# Designing a nanobody against a ribosomal L25p family protein

The target is a ribosomal L25p family protein from Actinomycetaceae.

Target sequence: MADVIRLEATVRTDFGKGFARRSRMAGKVPAVVYGPNLAPVHVELPGHEVFMIVKNNRQATLSIAFDGKEQLAVIKDVQRHPVRRDILHVDLVAVEG

Starting nanobody, numbered sequentially: EVQLQASGGGLVQPGGSLRLSCAASGITSSIYIMSWYRQAPGKQREVVATIANNGVTLYQDSVEGRFTISRDMAKNTVYLQMNSLKPEDTAVYFCNAILDYVYGESYWGQGTQVTVSS

Structure prediction before any mutation:
Amino acid sequence: MADVIRLEATVRTDFGKGFARRSRMAGKVPAVVYGPNLAPVHVELPGHEVFMIVKNNRQATLSIAFDGKEQLAVIKDVQRHPVRRDILHVDLVAVEG
Amino acid sequence: EVQLQASGGGLVQPGGSLRLSCAASGITSSIYIMSWYRQAPGKQREVVATIANNGVTLYQDSVEGRFTISRDMAKNTVYLQMNSLKPEDTAVYFCNAILDYVYGESYWGQGTQVTVSS
Repeated sequence: MADVIRLEATVRTDFGKGFARRSRMAGKVPAVVYGPNLAPVHVELPGHEVFMIVKNNRQATLSIAFDGKEQLAVIKDVQRHPVRRDILHVDLVAVEG
Repeated sequence: EVQLQASGGGLVQPGGSLRLSCAASGITSSIYIMSWYRQAPGKQREVVATIANNGVTLYQDSVEGRFTISRDMAKNTVYLQMNSLKPEDTAVYFCNAILDYVYGESYWGQGTQVTVSS
């Protein structure tokens, strides 16, 4: 049985200077989900849950819930602050269930 | 300002090949994600292929095995090699670039027409 972790996400509609920083300050982590049949979708993820997944189970299959649907994805890349090592952003690649 | 120039479209018979190019200008850093989309008459624009700066390449199911996306990082140019073309591939093809994850803004090129017909 595959171990799938569900994350509640919000689609981002505001971009540019400061928006990503404000999201992180509000306890969210900006992310992008893209896949074979999925154009890039920018979302916000709950920051603590993302931190725990990256720390403990980075290879986990995630179910990203947004706009009333769920997208299975895996973490492909994690962008971190070069000094503080905070997670700044996450790349998620869609997979098939 | 950032501009994307798509080219390489044309008329080709079924089974033929075309190579699309999308050149980016006005860029001060490498591009984070580049994608090709297509839009057939009366249909919504759909993603066809994606290449990310982390090395990921992804293809829509209907083109996998026939299309290849690649990039020349020095020229900020992405290519779409389209082989074994079918009438269903007929569409206007657009390129899209996301410059970096910090801002997240995307930019679109003008379309280039691909027509596959006997």

All structures and effects on binding are computed predictions rather than measurements.

## Design 1

Problem: The starting nanobody is our first baseline. Its Tyr32 touches target Val32 and hydrogen-bonds to Asp91, its Asn54 bonds to target Tyr34 and Asp91, and its Val56 meets target Lys76. How does Tyr32→Asn with Asn54→Leu and Val56→Ala fare?

Solution: Far worse, with no reliably predicted pose. Leucine's side chain cannot hydrogen-bond and the other replacements are smaller, so several losses may combine.

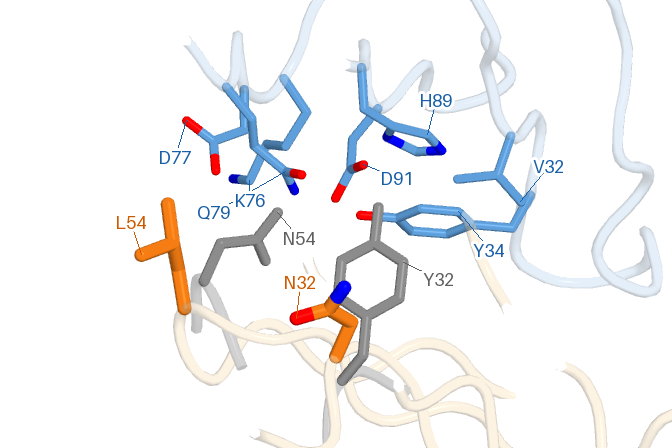
Asn54→Leu and Tyr32→Asn near target Tyr34 and Asp91, with old side chains gray, new ones orange and target residues blue. Here and below, any dashes link polar atoms that lie close in one sampled model; only those that persist from model to model count as bonds in the text.

## Design 2

Problem: Tyr32→His changes a partner of target Asp91, while Leu58→Asp replaces a CDR2 residue lying against target Tyr34, Gly35, Pro36 and Val93. Is predicted binding diminished?

Solution: Yes, greatly, and no convincing complex emerges. Burying a charge against that largely nonpolar patch is a plausible cost.

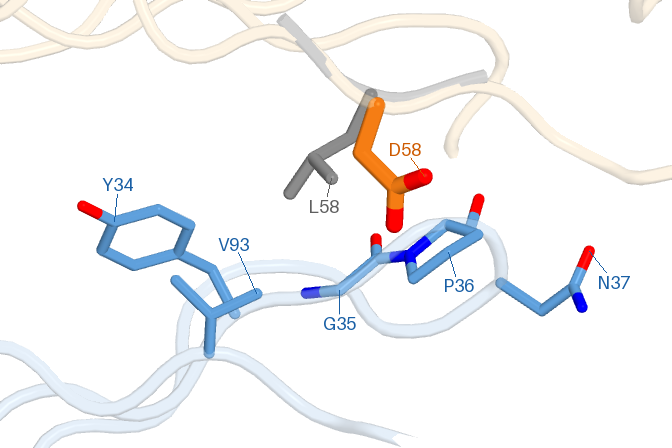
Leu58→Asp, overlaid on the baseline pose, near target Tyr34, Pro36 and Val93.

## Design 3

Problem: Binder Thr50 grazes target Tyr34, binder Ile98 contacts target Pro40 and His42, and binder Tyr101 meets target Gln79 and His89. True or false: Thr50→Tyr, Ile98→Thr and Tyr101→Leu together weaken predicted binding.

Solution: True, severely. The nanobody's placement is uncertain, so crowding at 50 and lost packing at 98 are only guesses.

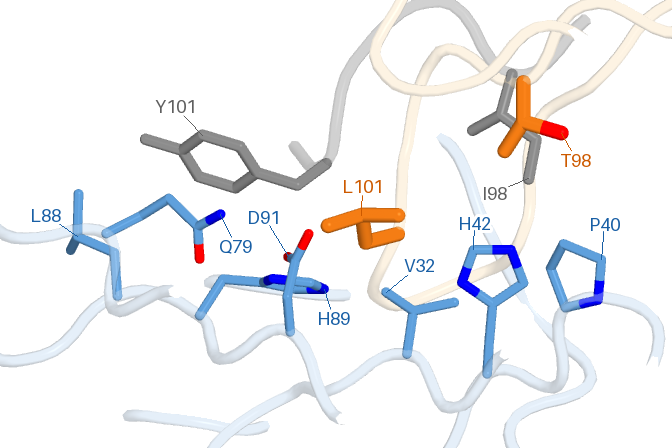
Tyr101→Leu and Ile98→Thr, overlaid on the baseline pose, near target Pro40, His42 and His89.

## Design 4

Problem: Binder Ala52 and Leu58 rest on target Tyr34, while binder Tyr59 skims target Pro36. How does Ala52→Leu with Leu58→Phe and Tyr59→Trp compare with the baseline?

Solution: It fares far worse, without a dependable modelled pose. All three side chains grow, possibly overfilling the space between CDR2 and the target.

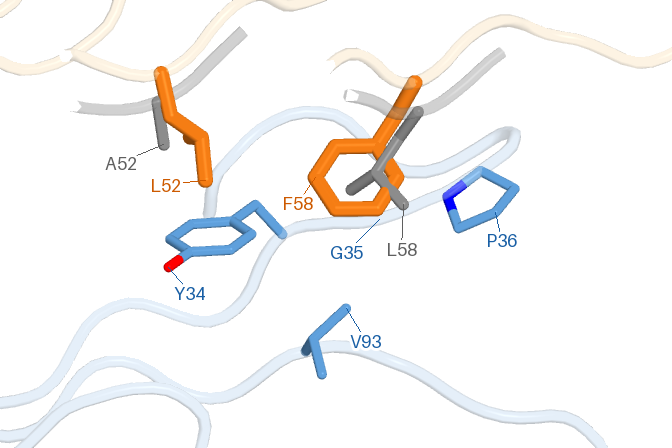
Leu58→Phe and Ala52→Leu beside target Tyr34 and Pro36.

## Design 5

Problem: Tyr101→Pro removes the CDR3 aromatic ring that leans on target Gln79 and His89. Is modelled binding diminished?

Solution: No, it is enhanced, and this becomes the baseline. Pro101 still touches target His89, and its backbone hydrogen-bonds to target Arg12. Binder Val102 gains both interactions too. Proline restricts backbone motion and may hold the loop in a shape that suits the arginine.

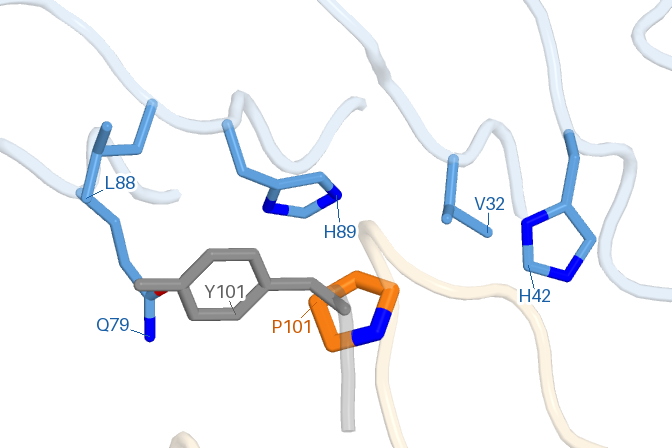
Tyr101→Pro near target Gln79 and His89.

## Design 6

Problem: Binder Tyr32 now contacts target Val32, His89 and Asp91, binder Asn54 bonds to target Tyr34 and Asp91, and binder Gly104 brushes target Phe15 and His42. True or false: combining Tyr32→Gln, Asn54→Arg and Gly104→Ser lowers predicted affinity.

Solution: True, sharply. Ser104 hydrogen-bonds to target Arg12 and His42, and Arg54 forms a salt bridge with target Asp77. However, Arg54 also approaches the target's like-charged Arg58, and Gln32 hardly reaches the surface. Losing both bonds to target Asp91 may outweigh the gains.

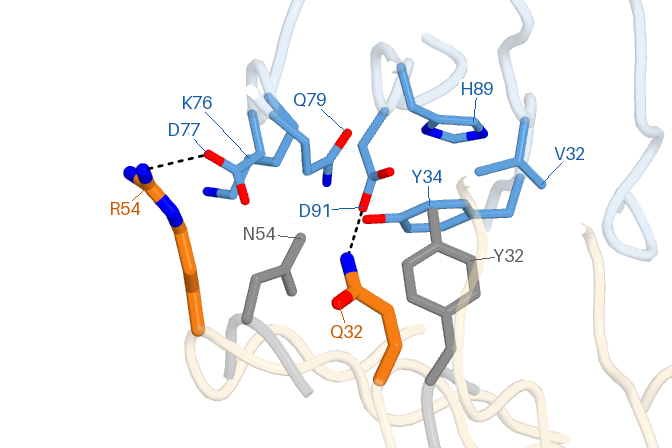
Asn54→Arg and Tyr32→Gln near target Asp77, Gln79 and Asp91.

## Design 7

Problem: Binder Pro101 engages target Arg12 and His89, while binder Tyr103 covers target Gly16, Lys17 and Ala20, bonding to Gly16's backbone. How does Pro101→Lys with Tyr103→Asp fare?

Solution: Predicted binding is worse. The backbone bond from position 101 switches from target Arg12 to His89, and Asp103 retains only packing against target Gly16. The loop probably loses useful backbone anchors.

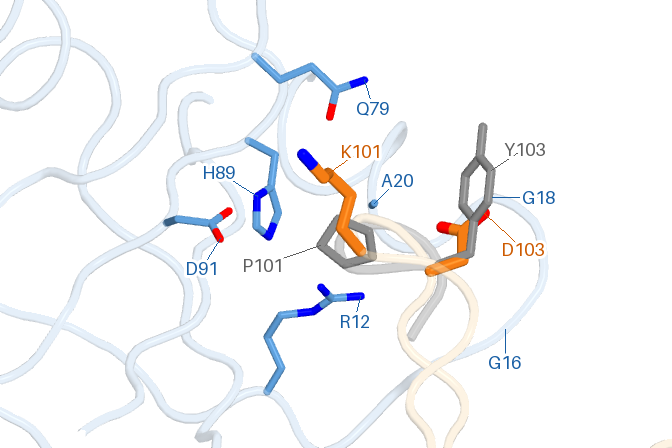
Tyr103→Asp and Pro101→Lys near target Arg12, Gly16 and His89.

## Design 8

Problem: Val56→Asp changes the residue resting on target Lys76, and Tyr59→Leu changes one that scarcely meets target Pro36. Is predicted binding diminished?

Solution: Yes. Asp56 makes a salt bridge with target Lys76, but binder Asn54 loses its hydrogen bonds and binder Tyr32 trades target Val32 for Gln79. The charge pair apparently cannot repay the disturbance around it.

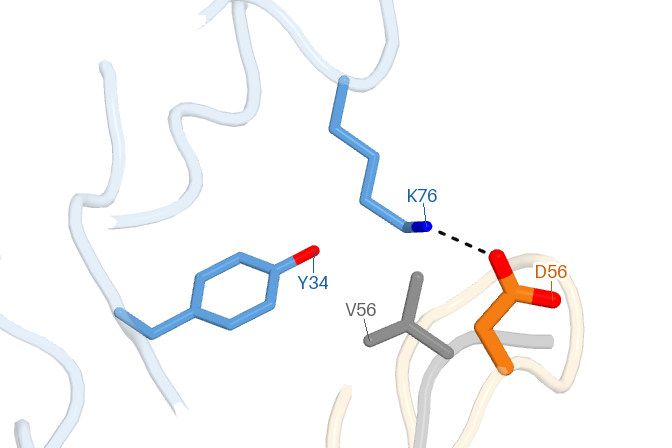
Val56→Asp beside target Tyr34 and Lys76.

## Design 9

Problem: Binder Val102 nestles against target Pro30 and His89, its backbone bonded to Arg12. True or false: Val102→Asn is expected to bind less well than the baseline.

Solution: True, by a wide margin. Asn102 keeps the backbone bond and adds hydrogen bonds to target Arg24 and Gln79, but the packing disappears. This lone mutation suggests that the site values nonpolar contact above extra polar bonds.

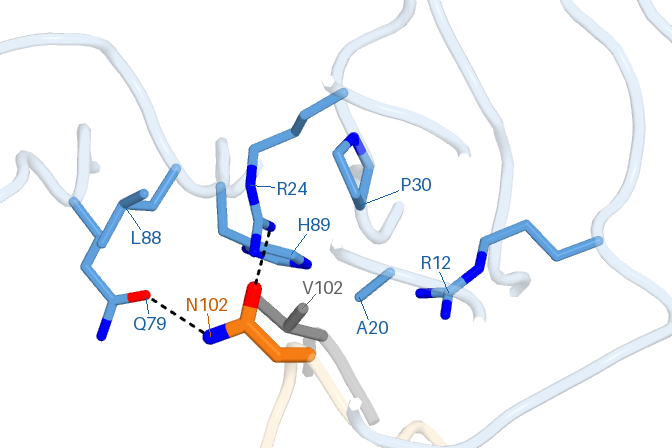
Val102→Asn among target Arg24, Pro30, Gln79 and His89.

## Design 10

Problem: Leu58→Phe and Tyr59→Trp return, this time keeping binder Ala52. The leucine covers target Tyr34 through Pro36, which the tyrosine only skims. How does the pair fare?

Solution: Worse, according to the prediction. Phe58 adds contact with target Val93, and Trp59 makes a backbone bond to target Asn37. Yet binder Asn54 loses its hydrogen bonds and binder Val56 leaves target Lys76, suggesting that the combined bulk displaces CDR2.

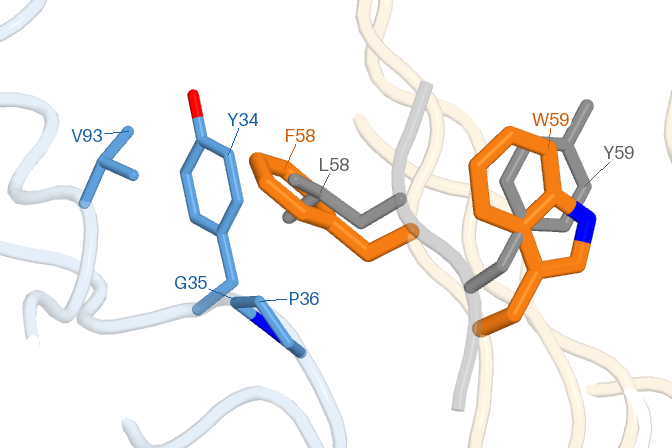
Leu58→Phe and Tyr59→Trp near target Tyr34, Pro36 and Val93.

## Design 11

Problem: Ala52→Tyr enlarges a side chain facing target Tyr34, while Val56→Gly removes the one touching target Lys76. Does predicted binding suffer?

Solution: Yes, heavily, and no trustworthy pose results. As in design 4, position 52 may lack room for a large residue, although neither design isolates it.

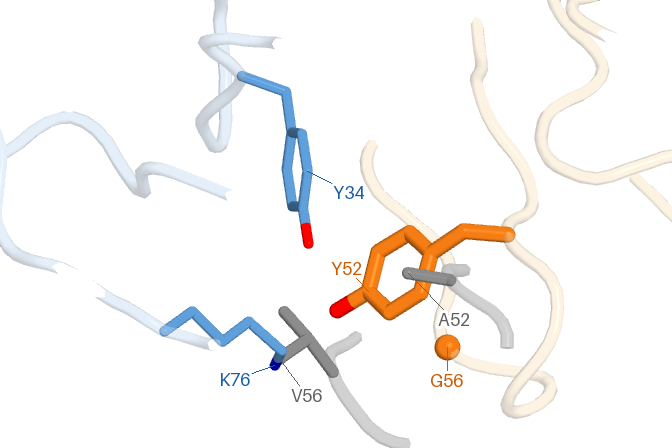
Ala52→Tyr and Val56→Gly beside target Tyr34 and Lys76.

## Design 12

Problem: Binder Tyr32 contacts target Val32, His89 and Asp91, and binder Tyr103 spans target Gly16, Lys17 and Ala20. True or false: Tyr32→His with Tyr103→Thr weakens modelled binding.

Solution: False; it improves, and both mutations join the baseline. His32 still hydrogen-bonds to target Asp91, though binder Asn54 no longer does. Thr103 keeps the backbone bond to target Gly16 and contact with Lys17. Binder Ile33 and Val102 gain packing on target Val32 and Leu88, respectively, so smaller residues may let their neighbors settle closer. In hindsight, Asp58 looks the likelier culprit in design 2.

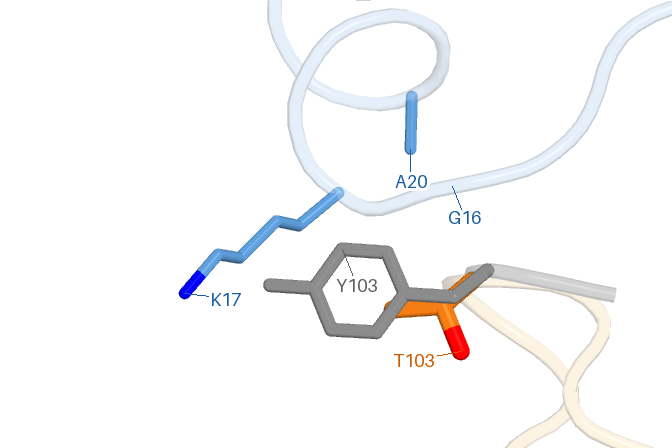
Tyr103→Thr beside target Gly16, Lys17 and Ala20.

## Design 13

Problem: Binder Ile33 sits on target Val32 and Tyr34, and binder Val56 on target Lys76. How does Ile33→Leu with Val56→Leu fare?

Solution: About equally in the prediction, so the baseline stays. Leu33 exchanges target Val32 for Pro40, and Leu56 keeps its partner. Binder Ala52 and Asn54 lose their interactions with target Tyr34, perhaps offset by the new packing.

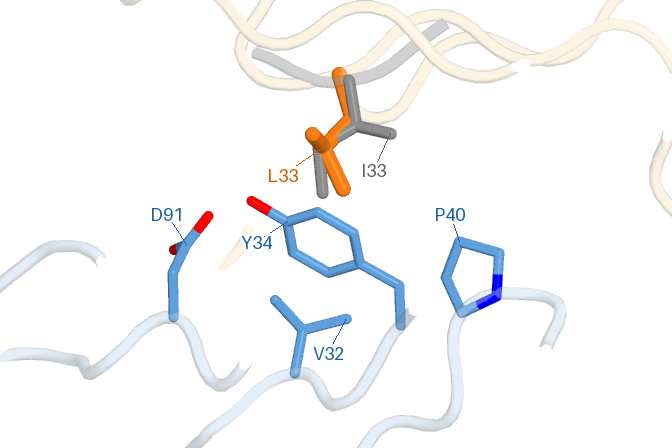
Ile33→Leu near target Val32, Tyr34 and Pro40.

## Design 14

Problem: Ile31→Pro alters a CDR1 residue without lasting target contact, while Val56→Leu again changes the neighbor of target Lys76. Is predicted binding diminished?

Solution: No, it is about the same, and neither mutation is kept. Pro31 remains unengaged, while Leu56 additionally reaches target Val93. Position 56 seems to tolerate a slightly larger nonpolar residue.

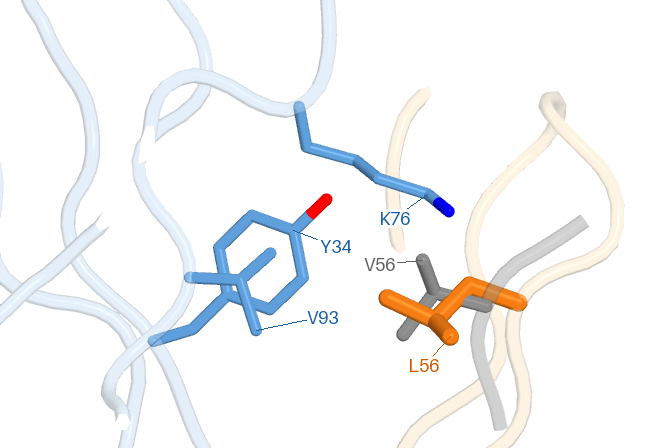
Val56→Leu near target Lys76 and Val93.

## Design 15

Problem: Binder Leu58 lies across target Tyr34, Gly35, Pro36 and Val93. True or false: Leu58→Ile reduces predicted affinity.

Solution: True. Ile58 keeps the other contacts but misses target Val93. Isoleucine branches closer to the backbone than leucine, so its shape probably fits less well despite the similar chemistry.

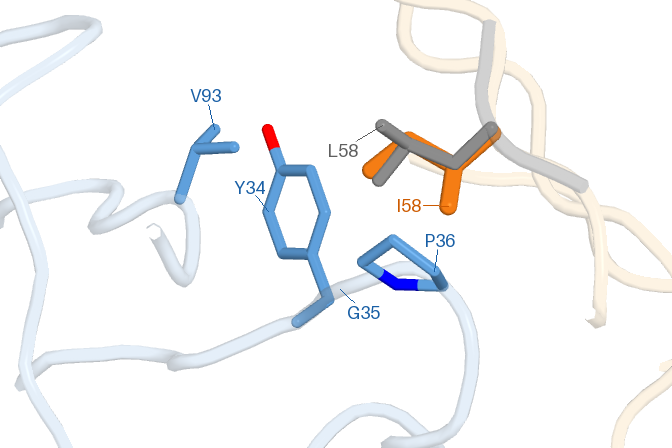
Leu58→Ile beside target Tyr34, Pro36 and Val93.

## Design 16

Problem: Leu58→Asn changes that same residue, and Val102→Ile extends a side chain touching target Leu88 and His89. How does this design fare?

Solution: It is predicted to roughly match the baseline, which stands. Asn58 loses target Tyr34 and Val93, while Ile102 preserves the valine's contacts. Binder Thr50 and Val56 pick up target Pro40 and Tyr34, respectively. These gains, or the larger Ile102, may compensate.

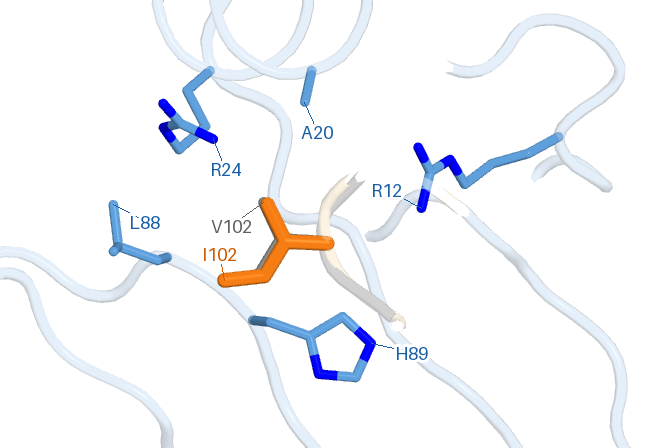
Val102→Ile near target Arg12, Leu88 and His89.

## Design 17

Problem: Binder Asn54 bonds to target Tyr34 and touches Asp77, binder Val102 meets target Leu88 and His89, and binder Thr103 lies on target Gly16 and Lys17. Do Asn54→Leu, Val102→Lys and Thr103→Gly together diminish modelled binding?

Solution: Yes, greatly. Leu54 cannot make the hydrogen bond, Lys102 loses target His89, and Gly103 offers backbone bonds without packing. Any could contribute, though design 9 also hints that position 102 disfavors polar residues.

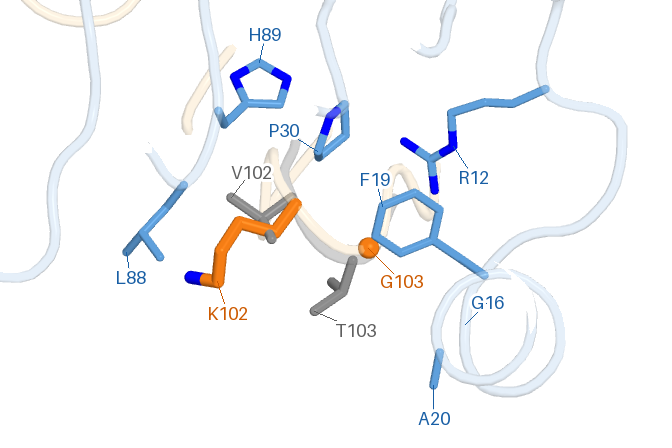
Val102→Lys and Thr103→Gly near target Arg12, Gly16 and Leu88.

## Design 18

Problem: Binder Val56 contacts target Lys76, binder Leu58 the target's Tyr34 patch, and binder Val102 target Leu88 and His89. True or false: combining Val56→Leu, Leu58→Phe and Val102→Ile weakens predicted binding.

Solution: False; it is about equal, leaving the baseline unchanged. All three retain their partners. A backbone bond forms between binder Tyr59 and target Asn37 as one between binder Gln60 and target Pro36 disappears, plausibly an even trade.

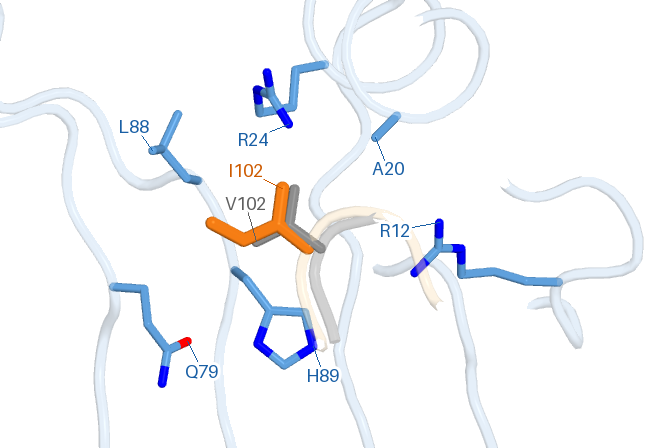
Val102→Ile among target Gln79, Leu88 and His89.

## Design 19

Problem: Binder Asn53 has no persistent partner, binder Tyr59 grazes target Pro36, and binder Val102 rests on target Leu88 and His89. How does Asn53→Lys with Tyr59→Leu and Val102→Ile fare?

Solution: Predicted binding is better, making this the baseline. The mutated positions keep essentially the same contacts, and binder Asp61 ends up near the like-charged target Glu96. The contacts do not explain the gain, and no single mutation can be credited.

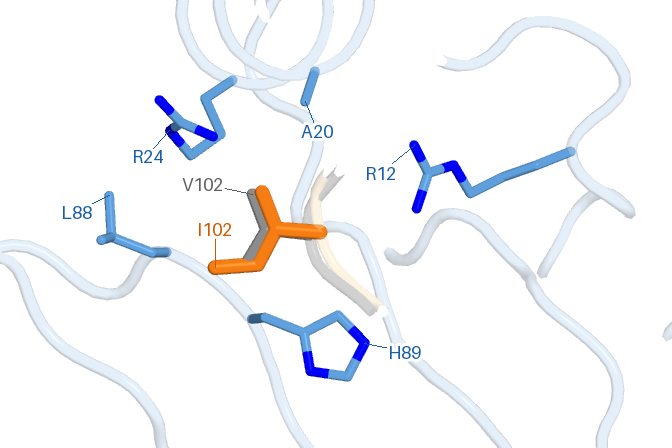
Val102→Ile beside target Arg12, Leu88 and His89.

## What this target wants

Design 19 is the best overall, predicted to bind far better than the start. It carries Tyr32→His, Asn53→Lys, Tyr59→Leu, Tyr101→Pro, Val102→Ile and Tyr103→Thr.

Final sequence: EVQLQASGGGLVQPGGSLRLSCAASGITSSIHIMSWYRQAPGKQREVVATIAKNGVTLLQDSVEGRFTISRDMAKNTVYLQMNSLKPEDTAVYFCNAILDPITGESYWGQGTQVTVSS

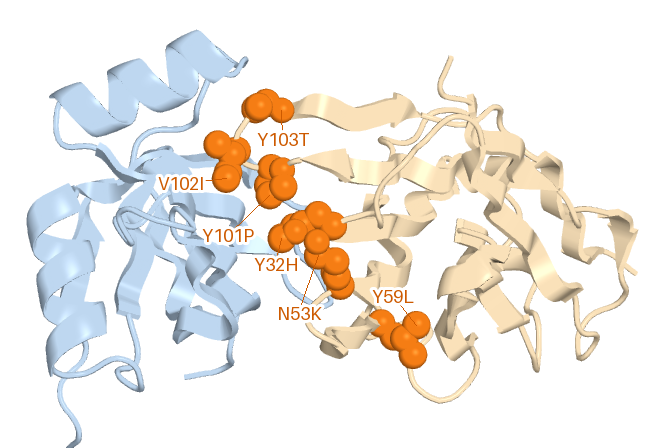
The final complex, with the target pale blue, the binder pale orange and mutated side chains as orange spheres.

In CDR3, the predictions favor backbone bonds to target Arg12 and Gly16, with proline at 101, valine or isoleucine at 102 against target Leu88 and His89, and threonine sufficing at 103. In CDR1, they favor a hydrogen-bonding ring at 32 for target Asp91 and an aliphatic residue at 33.

Around target Tyr34, the preferred CDR2 has a small Ala52, a polar Asn54, valine or leucine at 56, and leucine at 58. Binder Ile98 and the unmutated framework residues Tyr37, Val47, Gln60 and Asp61 complete the modelled interface along target Pro36 to His42.

The predictions argue against polar residues at 102 and isoleucine at 58 and, less certainly because the mutations came in groups, bulk at 52 and aspartate at 56 or 58. They give little reward for new salt bridges or hydrogen bonds that come at the expense of the existing fit.